Side-chain replacements in a minibinder against a DUF2577 protein

The target is a DUF2577 domain-containing protein from Bacillota.

Target sequence: MPDMVELIKSAAMGAVNDSKPMSVLFGKVVSTSPVKIFVEQKLTLNEAQLIFTNNVRDYDLEMTVEHFTEESNSHVHPYKGKKKFRVHNGLAAGDEVIMLQMQGGQKFVVLDKVVNT

Starting binder sequence: SESEVSEEFVEEFVSYVKRAAEHLNLEQLRQLLRAVRRAFFGEGGQFSKKRGRSLVRYIERRIRELAS

Predicted starting complex, target first:
Amino acid sequence: MPDMVELIKSAAMGAVNDSKPMSVLFGKVVSTSPVKIFVEQKLTLNEAQLIFTNNVRDYDLEMTVEHFTEESNSHVHPYKGKKKFRVHNGLAAGDEVIMLQMQGGQKFVVLDKVVNT
Amino acid sequence: SESEVSEEFVEEFVSYVKRAAEHLNLEQLRQLLRAVRRAFFGEGGQFSKKRGRSLVRYIERRIRELAS
């Protein structure tokens, strides 16, 4: 079986000759149930074309935390335990996003939300 | 999911992002740099830190070149 990286690389090299190379795109979230992203040139992307990073989705994060509890002036009591957090990075309609169009043009990585000033 | 992203795919992805970054203006590069830092080094990072450092250094160099 050919190596998956080489297969992807081979397909991407073929697409470069006939299609736009990999590029950075900016889009606007139109809806979230289902997710649709409008990109300039009147292209609307659907979930089948999208790959989401943790920067743009809700996910659970588990951390081991250490801290000290104080019961008296001269004593510190270390505590170490697991804490679970729900990170709320999911997209909302109207959000602007930076995306990477994968070579071959069929898949787009939604990398992060755009920060406005 | 996250278990489906191989090191080989990440390596290829980083290479392509570096090439794409050559066509960005300063503001776009700043947005890309922020996104890459969060994707590779954030608490929810999904990608190899080694590859992330290489990409960050590249984007930082591009920003310095355009800002000077």

All structures and outcomes described here are computed predictions, and none has been measured in an experiment.

Round 1. The starting design is the first template, the design on which replacements are made. What does E43P, in a binder loop, do to it? Prediction: The rank is about the same, and the template is kept. The glutamate rests against target L61, whereas proline only grazes target Y59 and L61. Binder F47 picks up a contact with target V5, which may offset the looser fit.

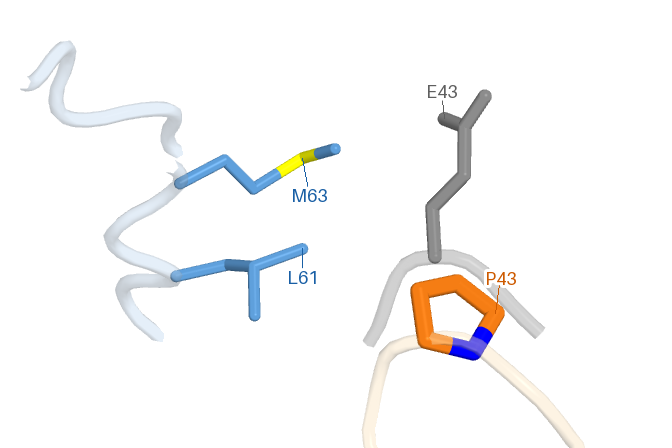
Binder replacement E43P near target L61 and M63, with the old side chain in gray, the new one in orange and target residues in blue. Throughout, dashed lines are the polar contacts of just the one model drawn; a bond that most other predictions lack is treated as absent in the text.

Round 2. How does the binder respond to A39G in its second helix? Prediction: It ranks worse, so alanine stays. A39 only brushes target N55, yet the glycine variant cannot be placed reliably on the target. So faint a contact hardly explains the loss, and glycine's tendency to loosen a helix is a more plausible cause.

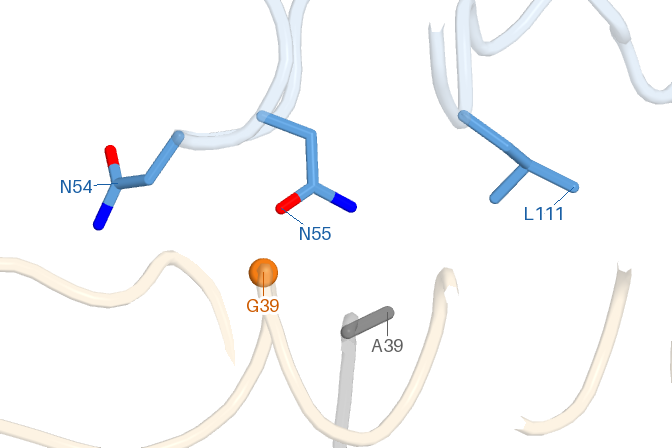
Binder replacement A39G, with target N54, N55 and L111.

Round 3. What follows from R38Y, which puts an aromatic ring in the second helix? Prediction: The replacement is computed to be unfavorable and is dropped. The arginine lies against target N55 and D112 and forms a salt bridge with the latter. With tyrosine, the binding arrangement is uncertain. A neutral ring cannot replace that pairing of charges, which probably contributes to the loss.

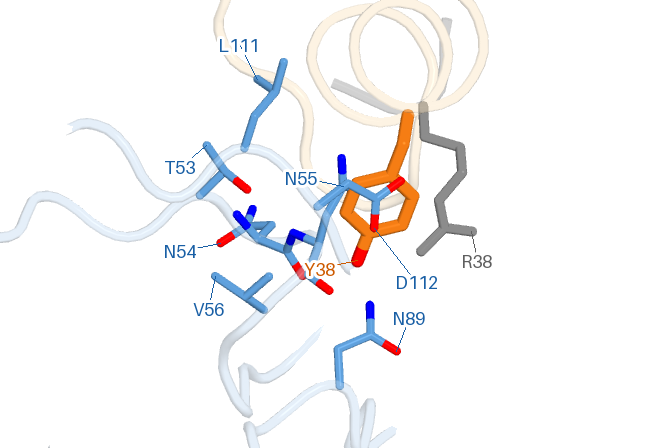
R38Y laid onto the template's pose, near target residues including N55 and D112.

Round 4. How does Q31W, earlier in the same helix, compare with the template? Prediction: It ranks worse, and glutamine is retained. Binder Q31 hydrogen-bonds to the backbone of target V115. The tryptophan variant gives no trustworthy complex to inspect, but its large, rigid ring may be hard to accommodate beside this target loop.

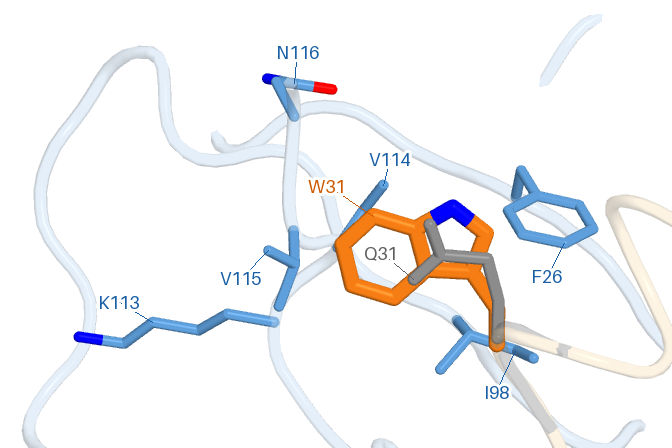
Q31W laid onto the template's pose, near target residues including F26, V114 and V115.

Round 5. L32F exchanges one hydrophobic side chain for another in the second helix. What is the effect? Prediction: This is a predicted loss, so leucine remains. Binder L32 sits against I98 in a target strand, while the phenylalanine variant has no well-defined placement. Since both residues are nonpolar, size or shape is the likely difficulty.

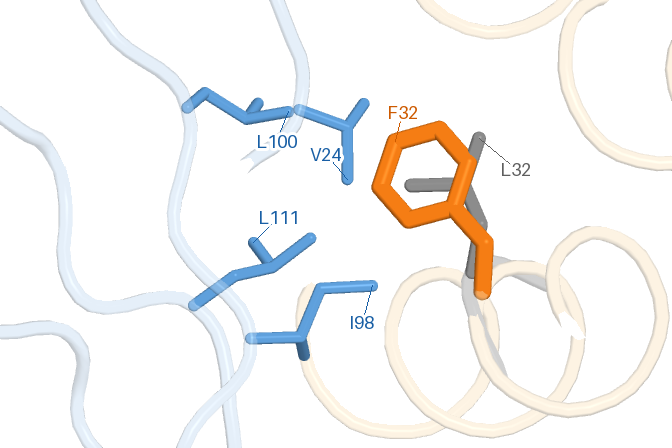
L32F laid onto the template's pose, with target V24, I98, L100 and L111.

Round 6. What happens with R34M, also in the second helix? Prediction: The variant ranks worse and is set aside. Binder R34 makes a salt bridge with target D112 and leans on target V115. How the methionine variant would dock is unresolved. Methionine is long and flexible but uncharged, so the result suggests, like round 3, that positive charge near target D112 matters.

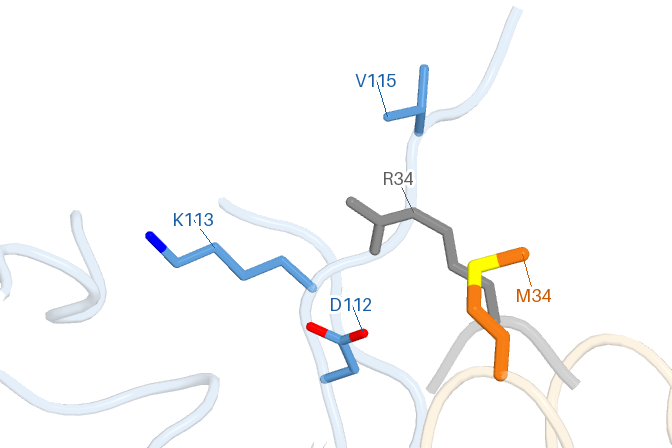
Binder replacement R34M, with target D112, K113 and V115.

Round 7. Where does Y16T, in the first helix, leave the design? Prediction: It ranks far better and becomes the template. The tyrosine contacts target A12, M22 and Q103, with a hydrogen bond to Q103. The much smaller threonine instead meets L100 in a target strand, and the binder shifts position. Binder F9 gains contacts with target I51 and V109, binder E12 reaches target M102, and binder A20 leaves target S23. Removing the bulky ring may let the first helix settle more closely onto the target's hydrophobic strands.

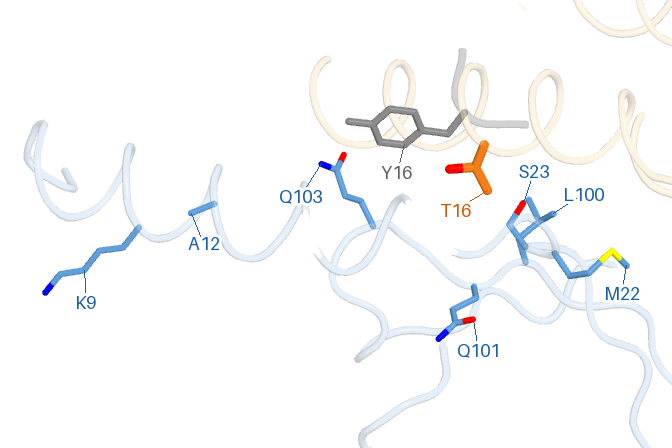
Binder replacement Y16T, near target residues including A12, M22, L100 and Q103.

Round 8. With binder T16 in place, what does the loop replacement E43P do? Prediction: It brings a predicted gain and is carried forward. Glutamate and proline both lie against target L61, so the contacts do not explain the difference. Proline restricts the backbone and may steady a loop shape that suits the shifted binder. The same replacement is neutral in round 1, which shows that its value depends on the rest of the design.

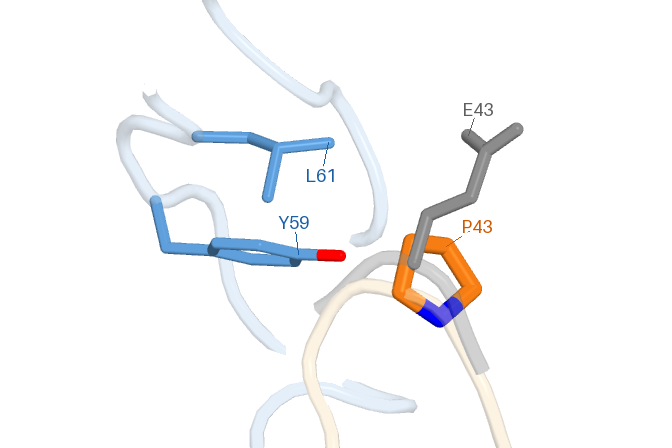
Binder replacement E43P, with target Y59 and L61.

Round 9. E4R reverses a charge in the loop at the binder's N-terminus. How does it rank? Prediction: It is about level with the template and is not adopted. Neither side chain has a lasting contact with the target. Elsewhere, binder H23 comes to rest on target P21, with no evident benefit.

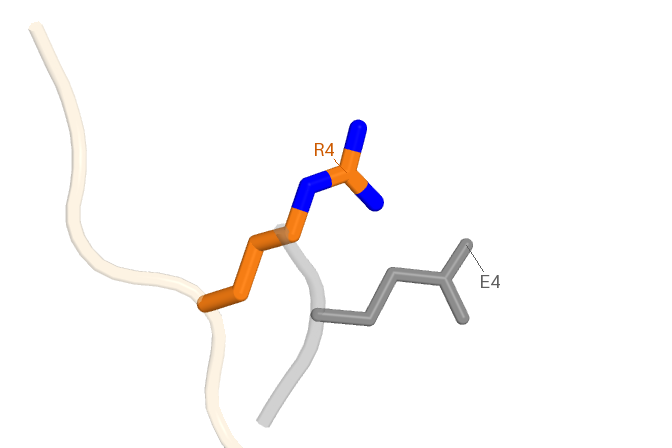
E4R with the old binder laid onto the new pose, and no target residue near enough to draw.

Round 10. What comes of A20G in the first helix? Prediction: The replacement is computed to be favorable and joins the template. Before the change, the alanine touches target V24. The glycine instead hydrogen-bonds through its backbone to target S23, and the backbone of binder T16 now does so too. Losing the methyl group probably lets the helix approach this target loop. Unlike in round 2, any cost of glycine to the helix seems to be repaid.

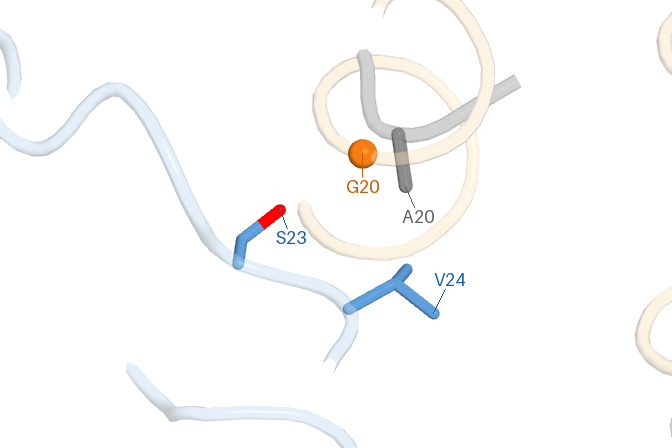
Binder replacement A20G, with target S23 and V24.

Round 11. How does the design fare with V17A, also in the first helix? Prediction: There is no clear gain or loss, and valine stays. Alanine still reaches target L100, as valine does, so the extra bulk of valine appears dispensable for this contact.

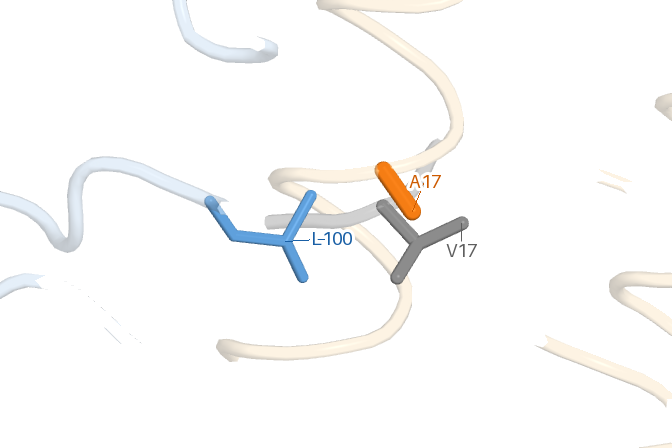
Binder replacement V17A beside target L100.

Round 12. What is the result of Q31L in the second helix? Prediction: The effect is neutral, and the template stands. Glutamine contacts target V114 and hydrogen-bonds to the backbone of target V115. Leucine keeps the first contact, cannot make the bond, and adds a contact with target F26. Binder T16 gains target M22, but the backbone bonds from binder T16 and G20 to target S23 disappear, as does the contact of binder R34 with target V115. New nonpolar packing may balance these losses. This hints that bulk is the trouble with tryptophan in round 4, although the templates differ.

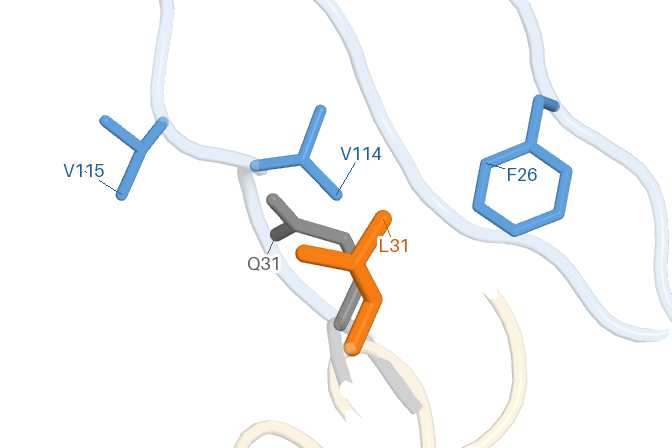
Binder replacement Q31L, with target F26, V114 and V115.

Round 13. How does F13E, in the first helix, affect the design? Prediction: It causes a large predicted loss and is rejected. The phenylalanine ring nestles against target L100 and L111, whereas glutamate scarcely reaches L100. A contact gained between binder P43 and target L61 does not make up for this. The likely cost is both the lost hydrophobic packing and a charge placed beside leucines that cannot pair with it.

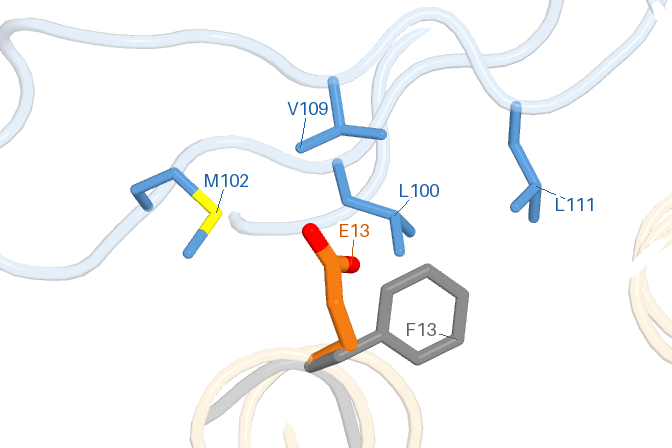
Binder replacement F13E, with target L100, M102, V109 and L111.

Round 14. S15A removes a hydroxyl group from the first helix. What does that do? Prediction: The rank hardly moves, so serine is kept. Neither residue engages the target consistently. Alanine generally favors helices more than serine does, but no advantage shows here.

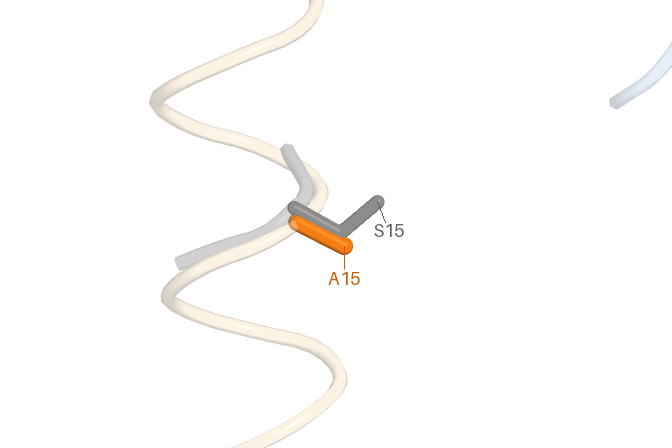
Binder replacement S15A, with no target residue close enough to draw.

Round 15. What does A39L do in the second helix? Prediction: It is computed to be neutral and is not carried forward. Alanine only skims target N55 and L111, while leucine makes fuller contact with target T53 and N55. Binder F9 trades target V109 for target L7, binder P43 gains target L61, and binder G44 loses its backbone hydrogen bond to target Y59. These changes may cancel. Leucine and alanine both suit a helix, consistent with the reading of glycine in round 2.

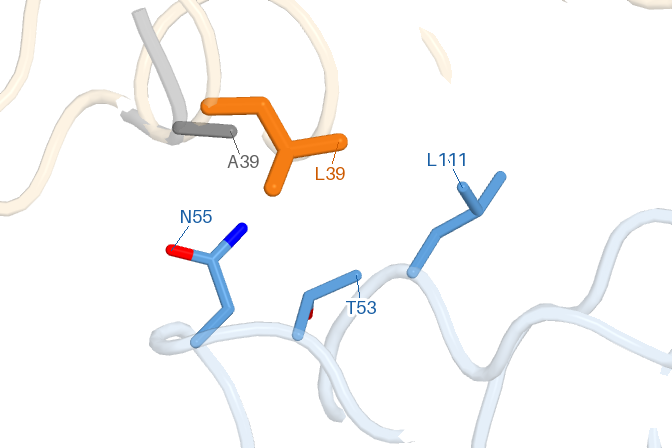
Binder replacement A39L, with target T53, N55 and L111.

Round 16. Where does E2N, in the binder's N-terminal loop, place the design? Prediction: It ranks about the same, leaving the template as it is. Neither glutamate nor asparagine holds a contact with the target, so the charge here probably matters little to the interface.

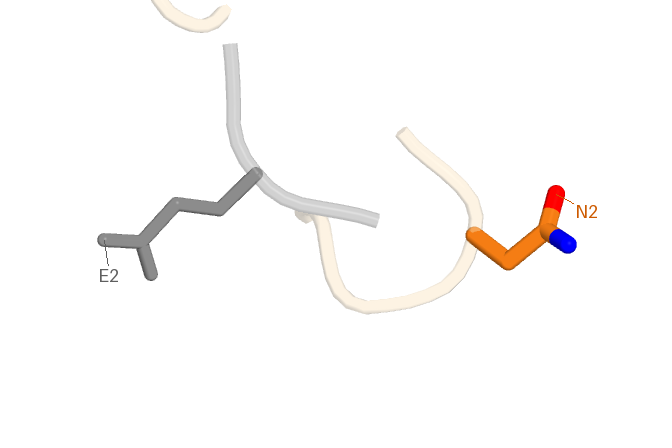
E2N with the old binder laid onto the new pose, and no target residue within drawing range.

Round 17. H23Y swaps one ring for another in the first helix. What is the outcome? Prediction: The rank is essentially unchanged, and histidine remains. Binder H23 lies against target M22 and hydrogen-bonds to the backbone of target P21. Tyrosine preserves only the M22 contact, suggesting that the bond adds little or that the larger ring compensates.

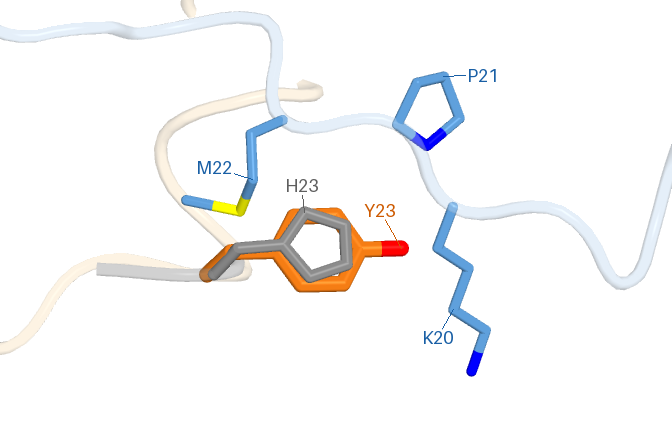
Binder replacement H23Y, with target K20, P21 and M22.

Round 18. How does Q28E, in the second helix, compare with the template? Prediction: The two are roughly tied, and the template is retained. Glutamine and glutamate have similar shapes, and both rest on target F26. The added charge appears to be tolerated at this position.

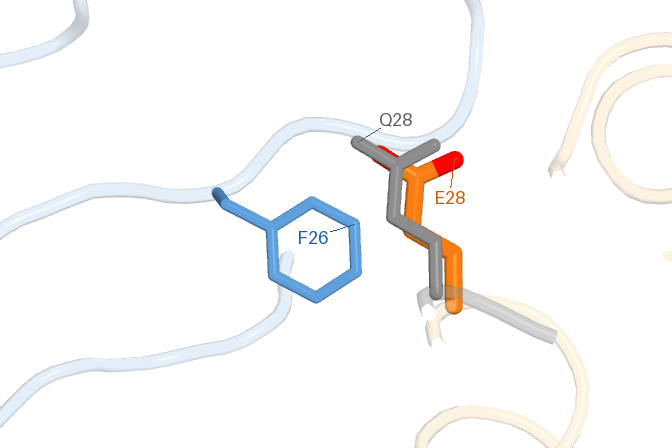
Binder replacement Q28E beside target F26.

The best design overall carries Y16T, E43P and A20G. It ranks far better than the starting design, and its interface is predicted with confidence.

Final binder sequence: SESEVSEEFVEEFVSTVKRGAEHLNLEQLRQLLRAVRRAFFGPGGQFSKKRGRSLVRYIERRIRELAS

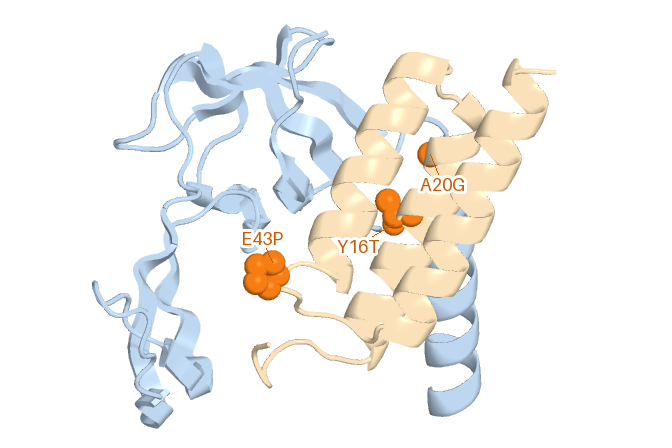
The whole final complex, with the target in pale blue, the binder in pale orange and the side chains that differ from the start as orange spheres.

The predictions favor a binder that covers the target's hydrophobic strands with nonpolar side chains. Binder F13 on target L100 and L111 is the clearest case, joined by binder L32 on target I98, where leucine is preferred to phenylalanine. Binder F9 and L24 extend this surface, though neither is tested by replacement. Small residues are favored at binder positions 16 and 20, where threonine and glycine bond through their backbones to target S23. Proline is favored at binder position 43 once T16 is present.

In the second helix, the predictions favor arginines at binder positions 34 and 38, paired with target D112. Binder position 31 accepts glutamine or leucine, and position 39 alanine or leucine. The changes to avoid in the binder are glutamate at 13 above all and, as judged on the starting design, neutral residues at 34 or 38, bulky rings at 16, 31 or 32, and glycine at 39.